The target was a NUDIX domain-containing protein.

Target sequence: MDPRPTPTPPGSPRVGNASVLLHNDAGAYLLHLRDNLPGIWEPGSWSLPGGGREPGDRSLTETARRELREETGLDLPGLEPFTVETATGTDGSPVLIQIFTARWNGDPATLHLTEGVLLHWFRPEVMPRLRLSPSTLELVHRHAGLPLPTAWPTRPGGQGPA

Starting binder: SEEEKILAKYEKRAEKFLKPLRKKGGKLLDELMGSEMPDKVSDNAAKKKNKFMKKLNAKKDKELAKLQ

Predicted structure:
Amino acid sequence: MDPRPTPTPPGSPRVGNASVLLHNDAGAYLLHLRDNLPGIWEPGSWSLPGGGREPGDRSLTETARRELREETGLDLPGLEPFTVETATGTDGSPVLIQIFTARWNGDPATLHLTEGVLLHWFRPEVMPRLRLSPSTLELVHRHAGLPLPTAWPTRPGGQGPA
Amino acid sequence: SEEEKILAKYEKRAEKFLKPLRKKGGKLLDELMGSEMPDKVSDNAAKKKNKFMKKLNAKKDKELAKLQ
């Protein structure tokens, strides 16, 4: 595989999105339950807080900070770059997402949520039981130092099917 | 202003409904460590929010329109 930049038309994809792996001292990660509405990205799925860059954002760090405030009410300094992921946009085109990490130890039930349905702490071992947006489980496993989630059993966390 | 009063009124109504919904949803998700149905908790919470907010926003929009 020889990935090489080539001249492309204006409007070629770039890193235009940011998301946050927000974690606590108990080893859990904050996930955001997206509204279950037709036509939105990954409706009714748990995902990382985040969103698209807007003209007023001077950097992807500013995008991440703004989206975190809008979706969770948190204003955290200490966002650290982690990795860049590729996802599929609602129109099927590739989008690139800068993933940041940050630490927070508060209770999501106290937050004022302006978008979405729920915020909740999940430990990685329960996440295979959730409807997750793409790449979320893999990103959590990479950050937590856990084995990659390949061929994960389809059974819910620790409970057998009926 | 009257607009600000209307917006504040409907923010309070939404929060009064949504805050207990979130608290109950979080508690049920915590209890699902031994259950196979976290997606049913999630789907139910989203459905309740959608139904409530659709009706609430329609009433808010009608009140705001009267200010024009």

Every structure and effect on binding described here was computed, and none was measured.

## Round 1: R22Y+K49T+N50H

R22Y+K49T+N50H was predicted to bind far worse than the starting binder, which remained the reference. Binder Arg22 had rested against target Leu113 and Leu118, Lys49 had formed a salt bridge with target Asp35, and Asn50 had hydrogen-bonded to the backbone of target Asn36. The variant could not be placed reliably, and no single swap could be blamed.

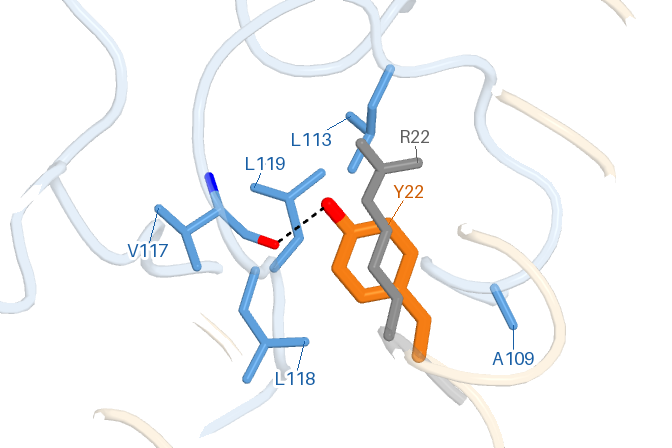
R22Y, with the old side chain in gray, the new one in orange and target residues, including Leu113 and Leu118, in blue. Each close-up shows one of several predicted models, with close polar atoms joined by dashes; a bond that most other predictions lack is treated as absent in the text.

## Round 2: D30E

D30E left predicted binding essentially unchanged and was not kept. The longer glutamate, in the binder's first helix, preserved the hydrogen bond to target His120 and added packing against it. Either acid seemed able to serve this histidine.

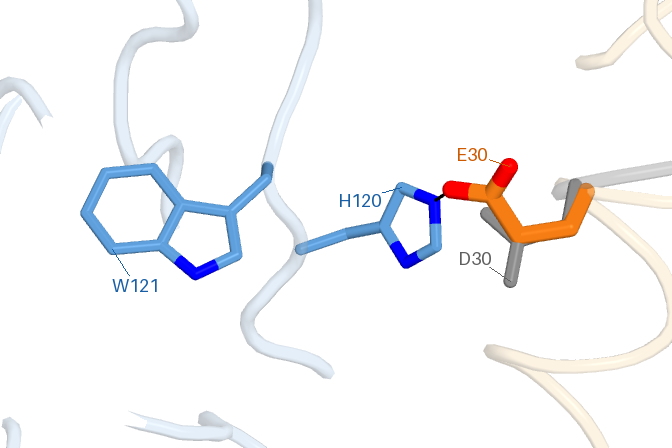
D30E beside target His120 and Trp121.

## Round 3: G26Q+G34T+S42M

With G26Q+G34T+S42M, the modelled interface deteriorated sharply, and the reference stood. Binder Gly26 and Gly34 had grazed target His120 and Arg129, respectively, while Ser42 had sat against target Leu33. Larger side chains may have crowded these sites, but there was no dependable bound structure to confirm this.

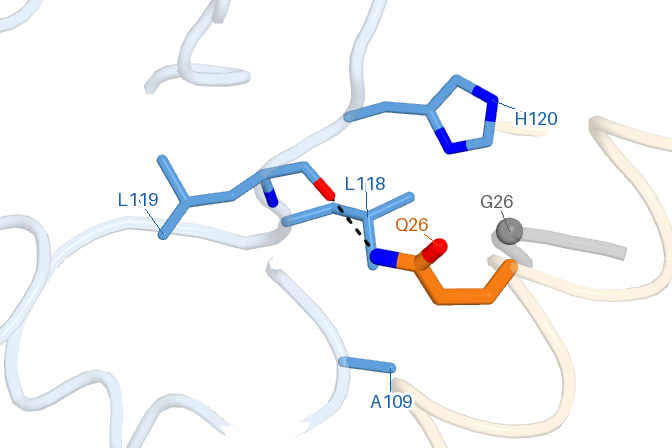
G26Q near target Leu118, Leu119 and His120.

## Round 4: E15Q

E15Q was predicted to improve binding and became the reference. Like the glutamate, Gln15 in the binder's first helix lay against target His112, but it also hydrogen-bonded to the backbone of target Leu113. An amide can donate a hydrogen bond where a carboxylate cannot, which probably helped. Binder Arg22 also gained bonds to the target backbone at Gly116 and Val117.

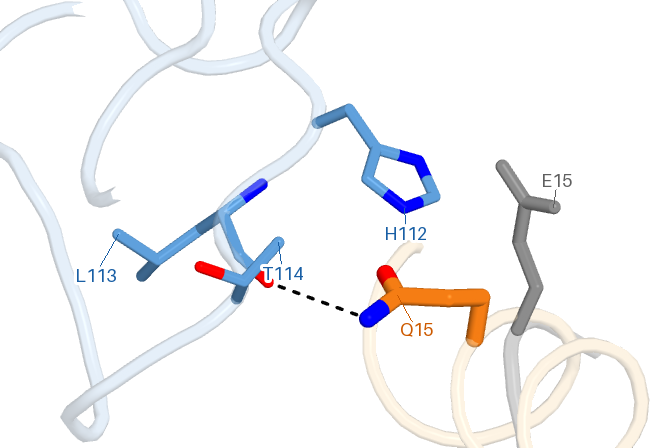
E15Q with target His112, Leu113 and Thr114.

## Round 5: N50H

Predicted binding was weaker with N50H, so the swap was dropped. In the reference, Asn50 on the binder's second helix only brushed target Asn36 and Leu37, and histidine brushed Leu37 alone. Such faint contacts did not explain the loss.

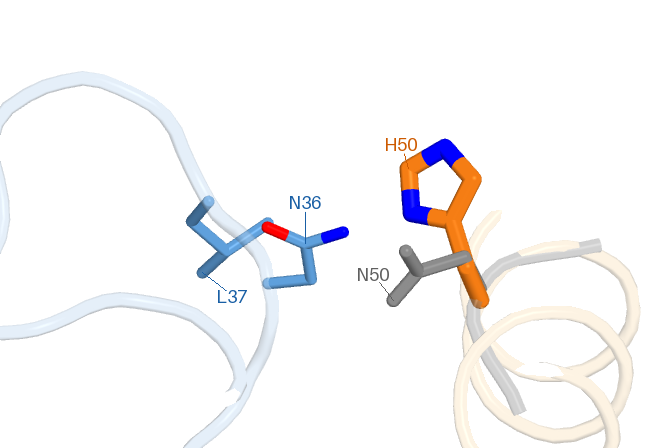
N50H next to target Asn36 and Leu37.

## Round 6: G25T

G25T improved the modelled interface and was carried forward. Gly25, in the binder's first helix, had scarcely reached Leu118 on a target strand, whereas threonine packed against it. The added side chain probably covered more of this hydrophobic surface and may also have steadied the helix.

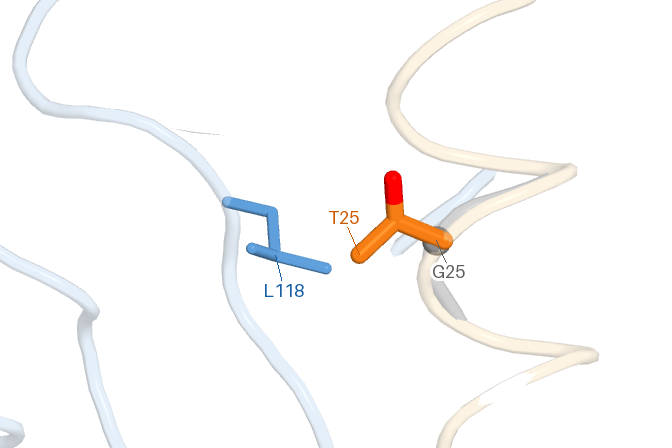
G25T beside target Leu118.

## Round 7: E11D

E11D was predicted to bind about as well as the reference and was set aside. Binder Glu11 had made only glancing contact with target His112 and Thr114. Aspartate hydrogen-bonded to that histidine, but elsewhere binder Asp39 lost its packing against target Leu130.

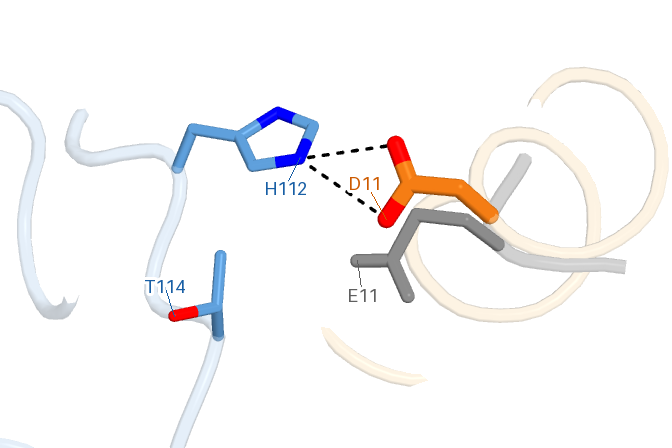
E11D near target His112 and Thr114.

## Round 8: R22Q

R22Q was predicted to impair binding and was discarded. From the first helix, binder Arg22 had hydrogen-bonded to the backbone of target Leu113, Gly116 and Val117 while lying against Leu113, Val117 and Leu118. Glutamine retained only the Val117 bond and the Leu118 packing, probably because it lacked arginine's reach and broad set of donors.

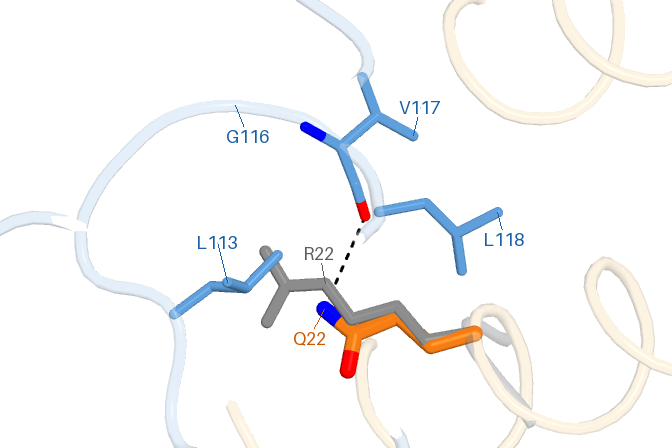
R22Q with target Leu113, Gly116, Val117 and Leu118.

## Round 9: R22E

R22E weakened predicted binding, so the binder kept Arg22. Glutamate still touched target Leu118 but made none of arginine's backbone bonds, as expected of a side chain unable to donate to carbonyl oxygens. New bonds from binder Lys19 to the target backbone at Ala109 and Leu111 apparently did not compensate.

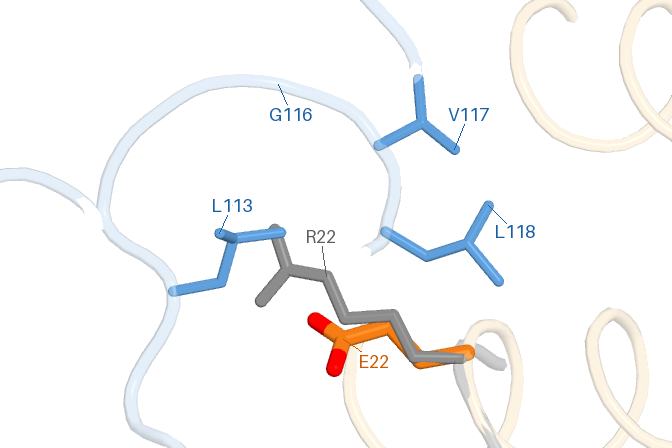
R22E among target Leu113, Gly116, Val117 and Leu118.

## Round 10: R22M+L29D+M33A

R22M+L29D+M33A was predicted to bind much worse and was rejected. The swaps removed the donors of binder Arg22, put a charge where Leu29 had met target Trp46 and His120, and shortened Met33, which had covered target Phe122 and Val126. No trustworthy binding mode emerged, and the effects could not be separated.

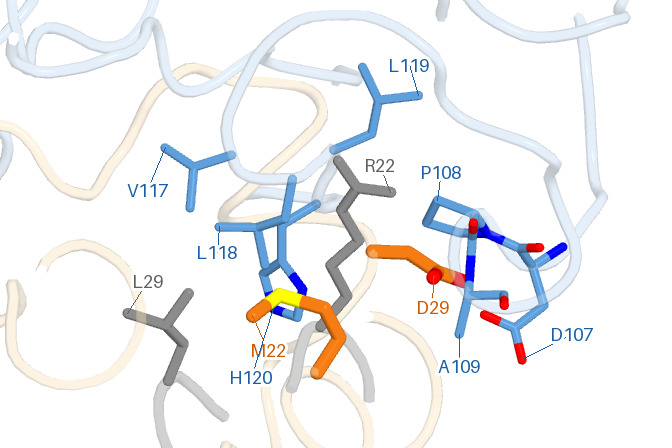
R22M and L29D overlaid on the reference's pose, near target Val117, Leu118 and His120.

## Round 11: S42F

The modelled interface deteriorated with S42F, which was not retained. Ser42, in the binder's second helix, had nestled against target Leu33 and Trp46. Phenylalanine kept these contacts and reached target Leu130, but binder Pro38 and Asp39 lost their hold on that leucine, and Asp39 lost its bond to the backbone of target Arg131. The ring seemed to displace its neighbours.

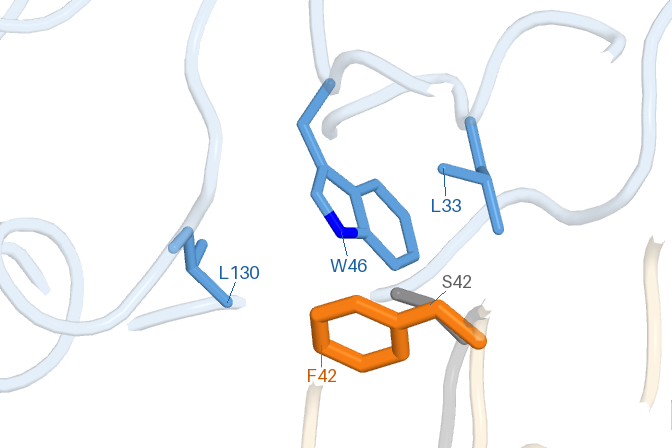
S42F with target Leu33, Trp46 and Leu130.

## Round 12: E36G

Predicted binding was stronger with E36G, which became the reference. Glu36, in the loop between the binder's helices, had had no lasting contact with the target, whereas glycine hydrogen-bonded through its backbone to target Arg129. Its flexibility may have let the loop turn toward the arginine.

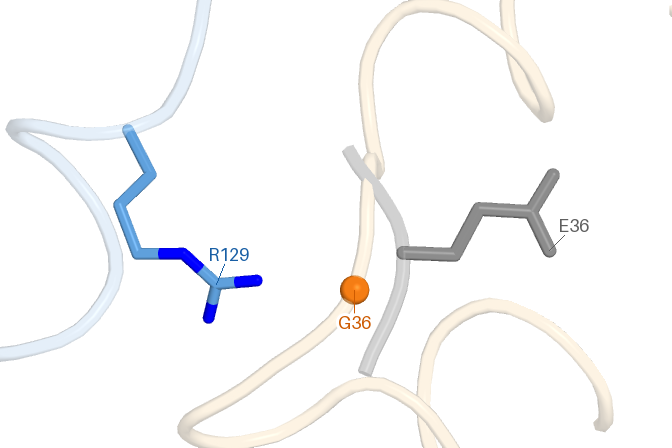
E36G beside target Arg129.

## Round 13: E11D+M33A+P38M

E11D+M33A+P38M was predicted to bind better, and all three swaps entered the reference. Binder Met38 kept proline's contacts with target Arg129 and Leu130 and extended to Val126, which binder Ala33 had largely vacated. Binder Asp11 bonded to target His112, as Glu11 by then also had. Elsewhere, the backbone of binder Gly34 gained a hydrogen bond to target Arg129, and binder Ser42 gained one to target Trp46. Met38 may have taken over the role of Met33, but the gain could be credited only to the combination.

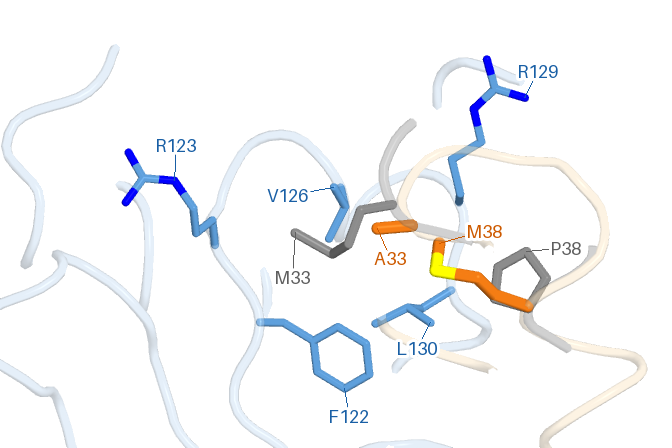
P38M and M33A near target Phe122, Val126, Arg129 and Leu130.

## Round 14: K49R

K49R made little difference to predicted binding, and lysine stayed. From the binder's second helix, both residues formed a salt bridge with target Asp35 and lay along target Gly116 and Val117. Arginine added a bond to the Gly116 backbone, but the shared positive charge and long side chain seemed sufficient.

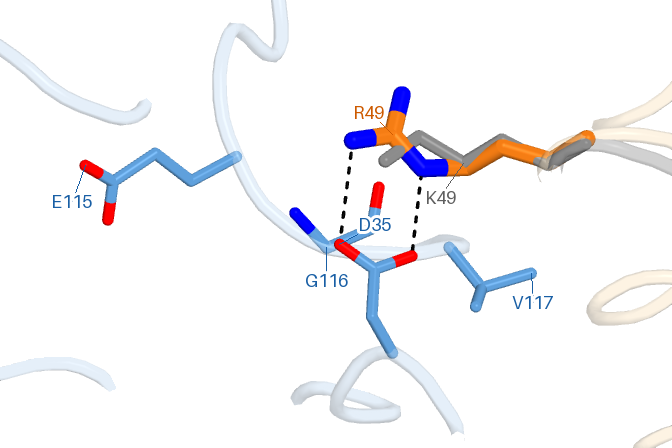
K49R with target Asp35, Gly116 and Val117.

## Round 15: R22L

R22L was predicted to impair binding severely and was dropped. Of arginine's contacts, leucine preserved only the packing against target Leu118. Binder Ser42 also lost its contact with target Leu33 and its bond to Trp46. Hydrophobic contact alone appeared a poor substitute for arginine's bonds to the target backbone.

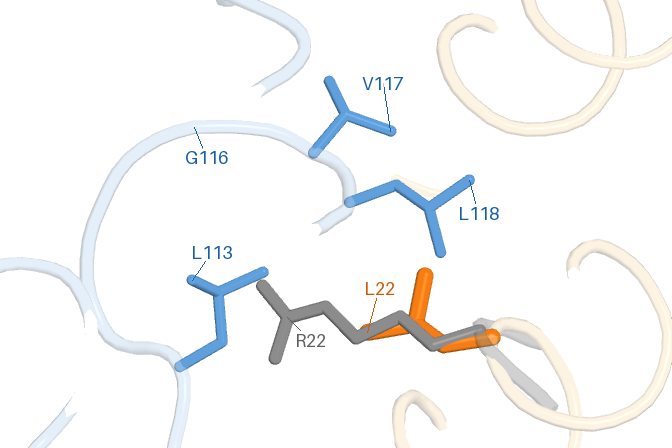
R22L beside target Leu113, Gly116, Val117 and Leu118.

## Round 16: D30H

With D30H, predicted binding held steady and the reference was unchanged. Binder Asp30 had hydrogen-bonded to target His120, which the new histidine hardly touched. That bond therefore seemed to contribute little.

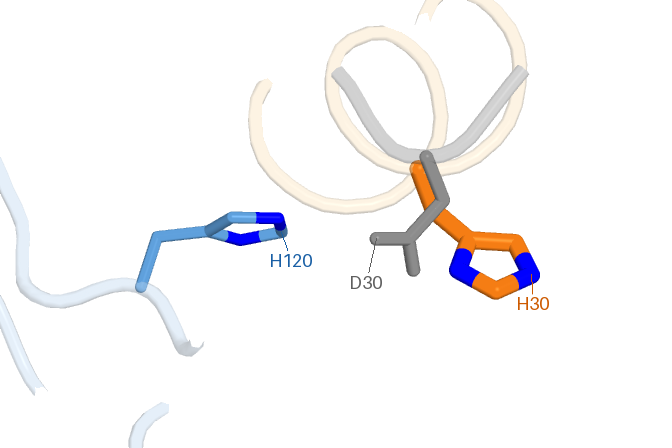
D30H next to target His120.

## Round 17: R22S+K49E+N50M

R22S+K49E+N50M made predicted binding far weaker and was not adopted. Binder Ser22 lost arginine's backbone bonds, and Glu49 placed a negative charge beside target Asp35, where the salt bridge had been. Binder Met50 gained packing against target Asn36 and Leu37. Lost bonds and charge repulsion were plausible causes, though neither was isolated here.

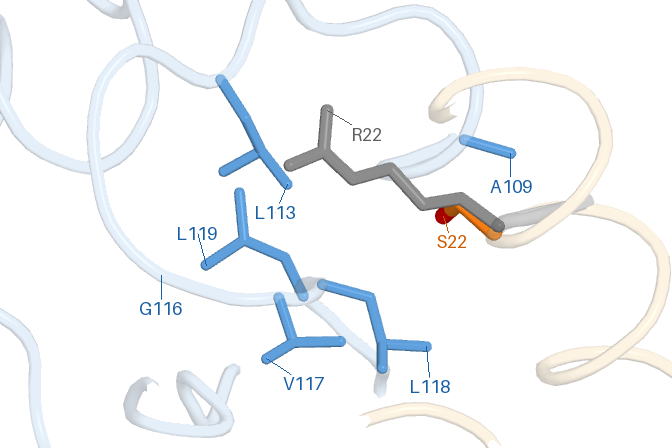
R22S near target Leu113, Gly116, Val117 and Leu118.

## The final design and the target's preferences

The best design was the reference from round 13, which carried E11D+E15Q+G25T+M33A+E36G+P38M and was predicted to bind far better than the start.

Final binder: SEEEKILAKYDKRAQKFLKPLRKKTGKLLDELAGSGMMDKVSDNAAKKKNKFMKKLNAKKDKELAKLQ

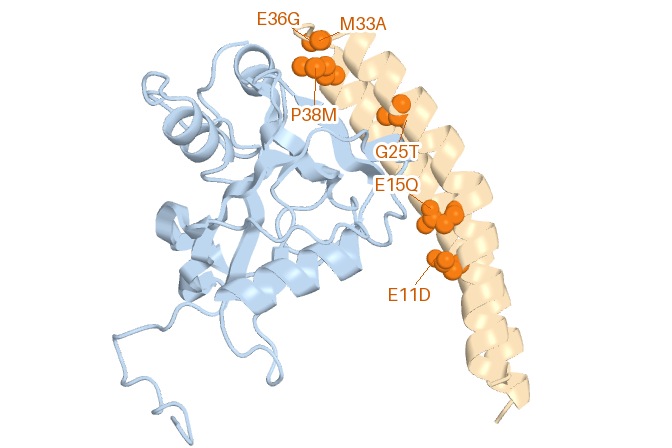
The final complex, with the target in pale blue, the binder in pale orange and side chains that differ from the start as orange spheres.

The predictions favored a binder that offered hydrogen-bond donors to the target backbone from Leu113 to Val117. The clearest preference was for arginine at binder position 22, supported by glutamine at 15 and by threonine at 25 against target Leu118. Binder Leu29 supplied hydrophobic contact with target Trp46 and His120 but was never changed alone, while position 30 tolerated aspartate, glutamate or histidine.

In the binder's loop and second helix, the predictions favored glycine at 36, a small serine at 42, and lysine or arginine at 49 opposite target Asp35. Methionine at 38, against target Val126 and Leu130, was favored in combination with binder Ala33 and Asp11. Binder Asp39 and Asp43 engaged target Arg131 but were not varied.

The predictions argued against replacing binder Arg22 and against phenylalanine at 42 or histidine at 50. Acids at 29 and 49 also looked unfavorable, although that evidence came only from combined swaps.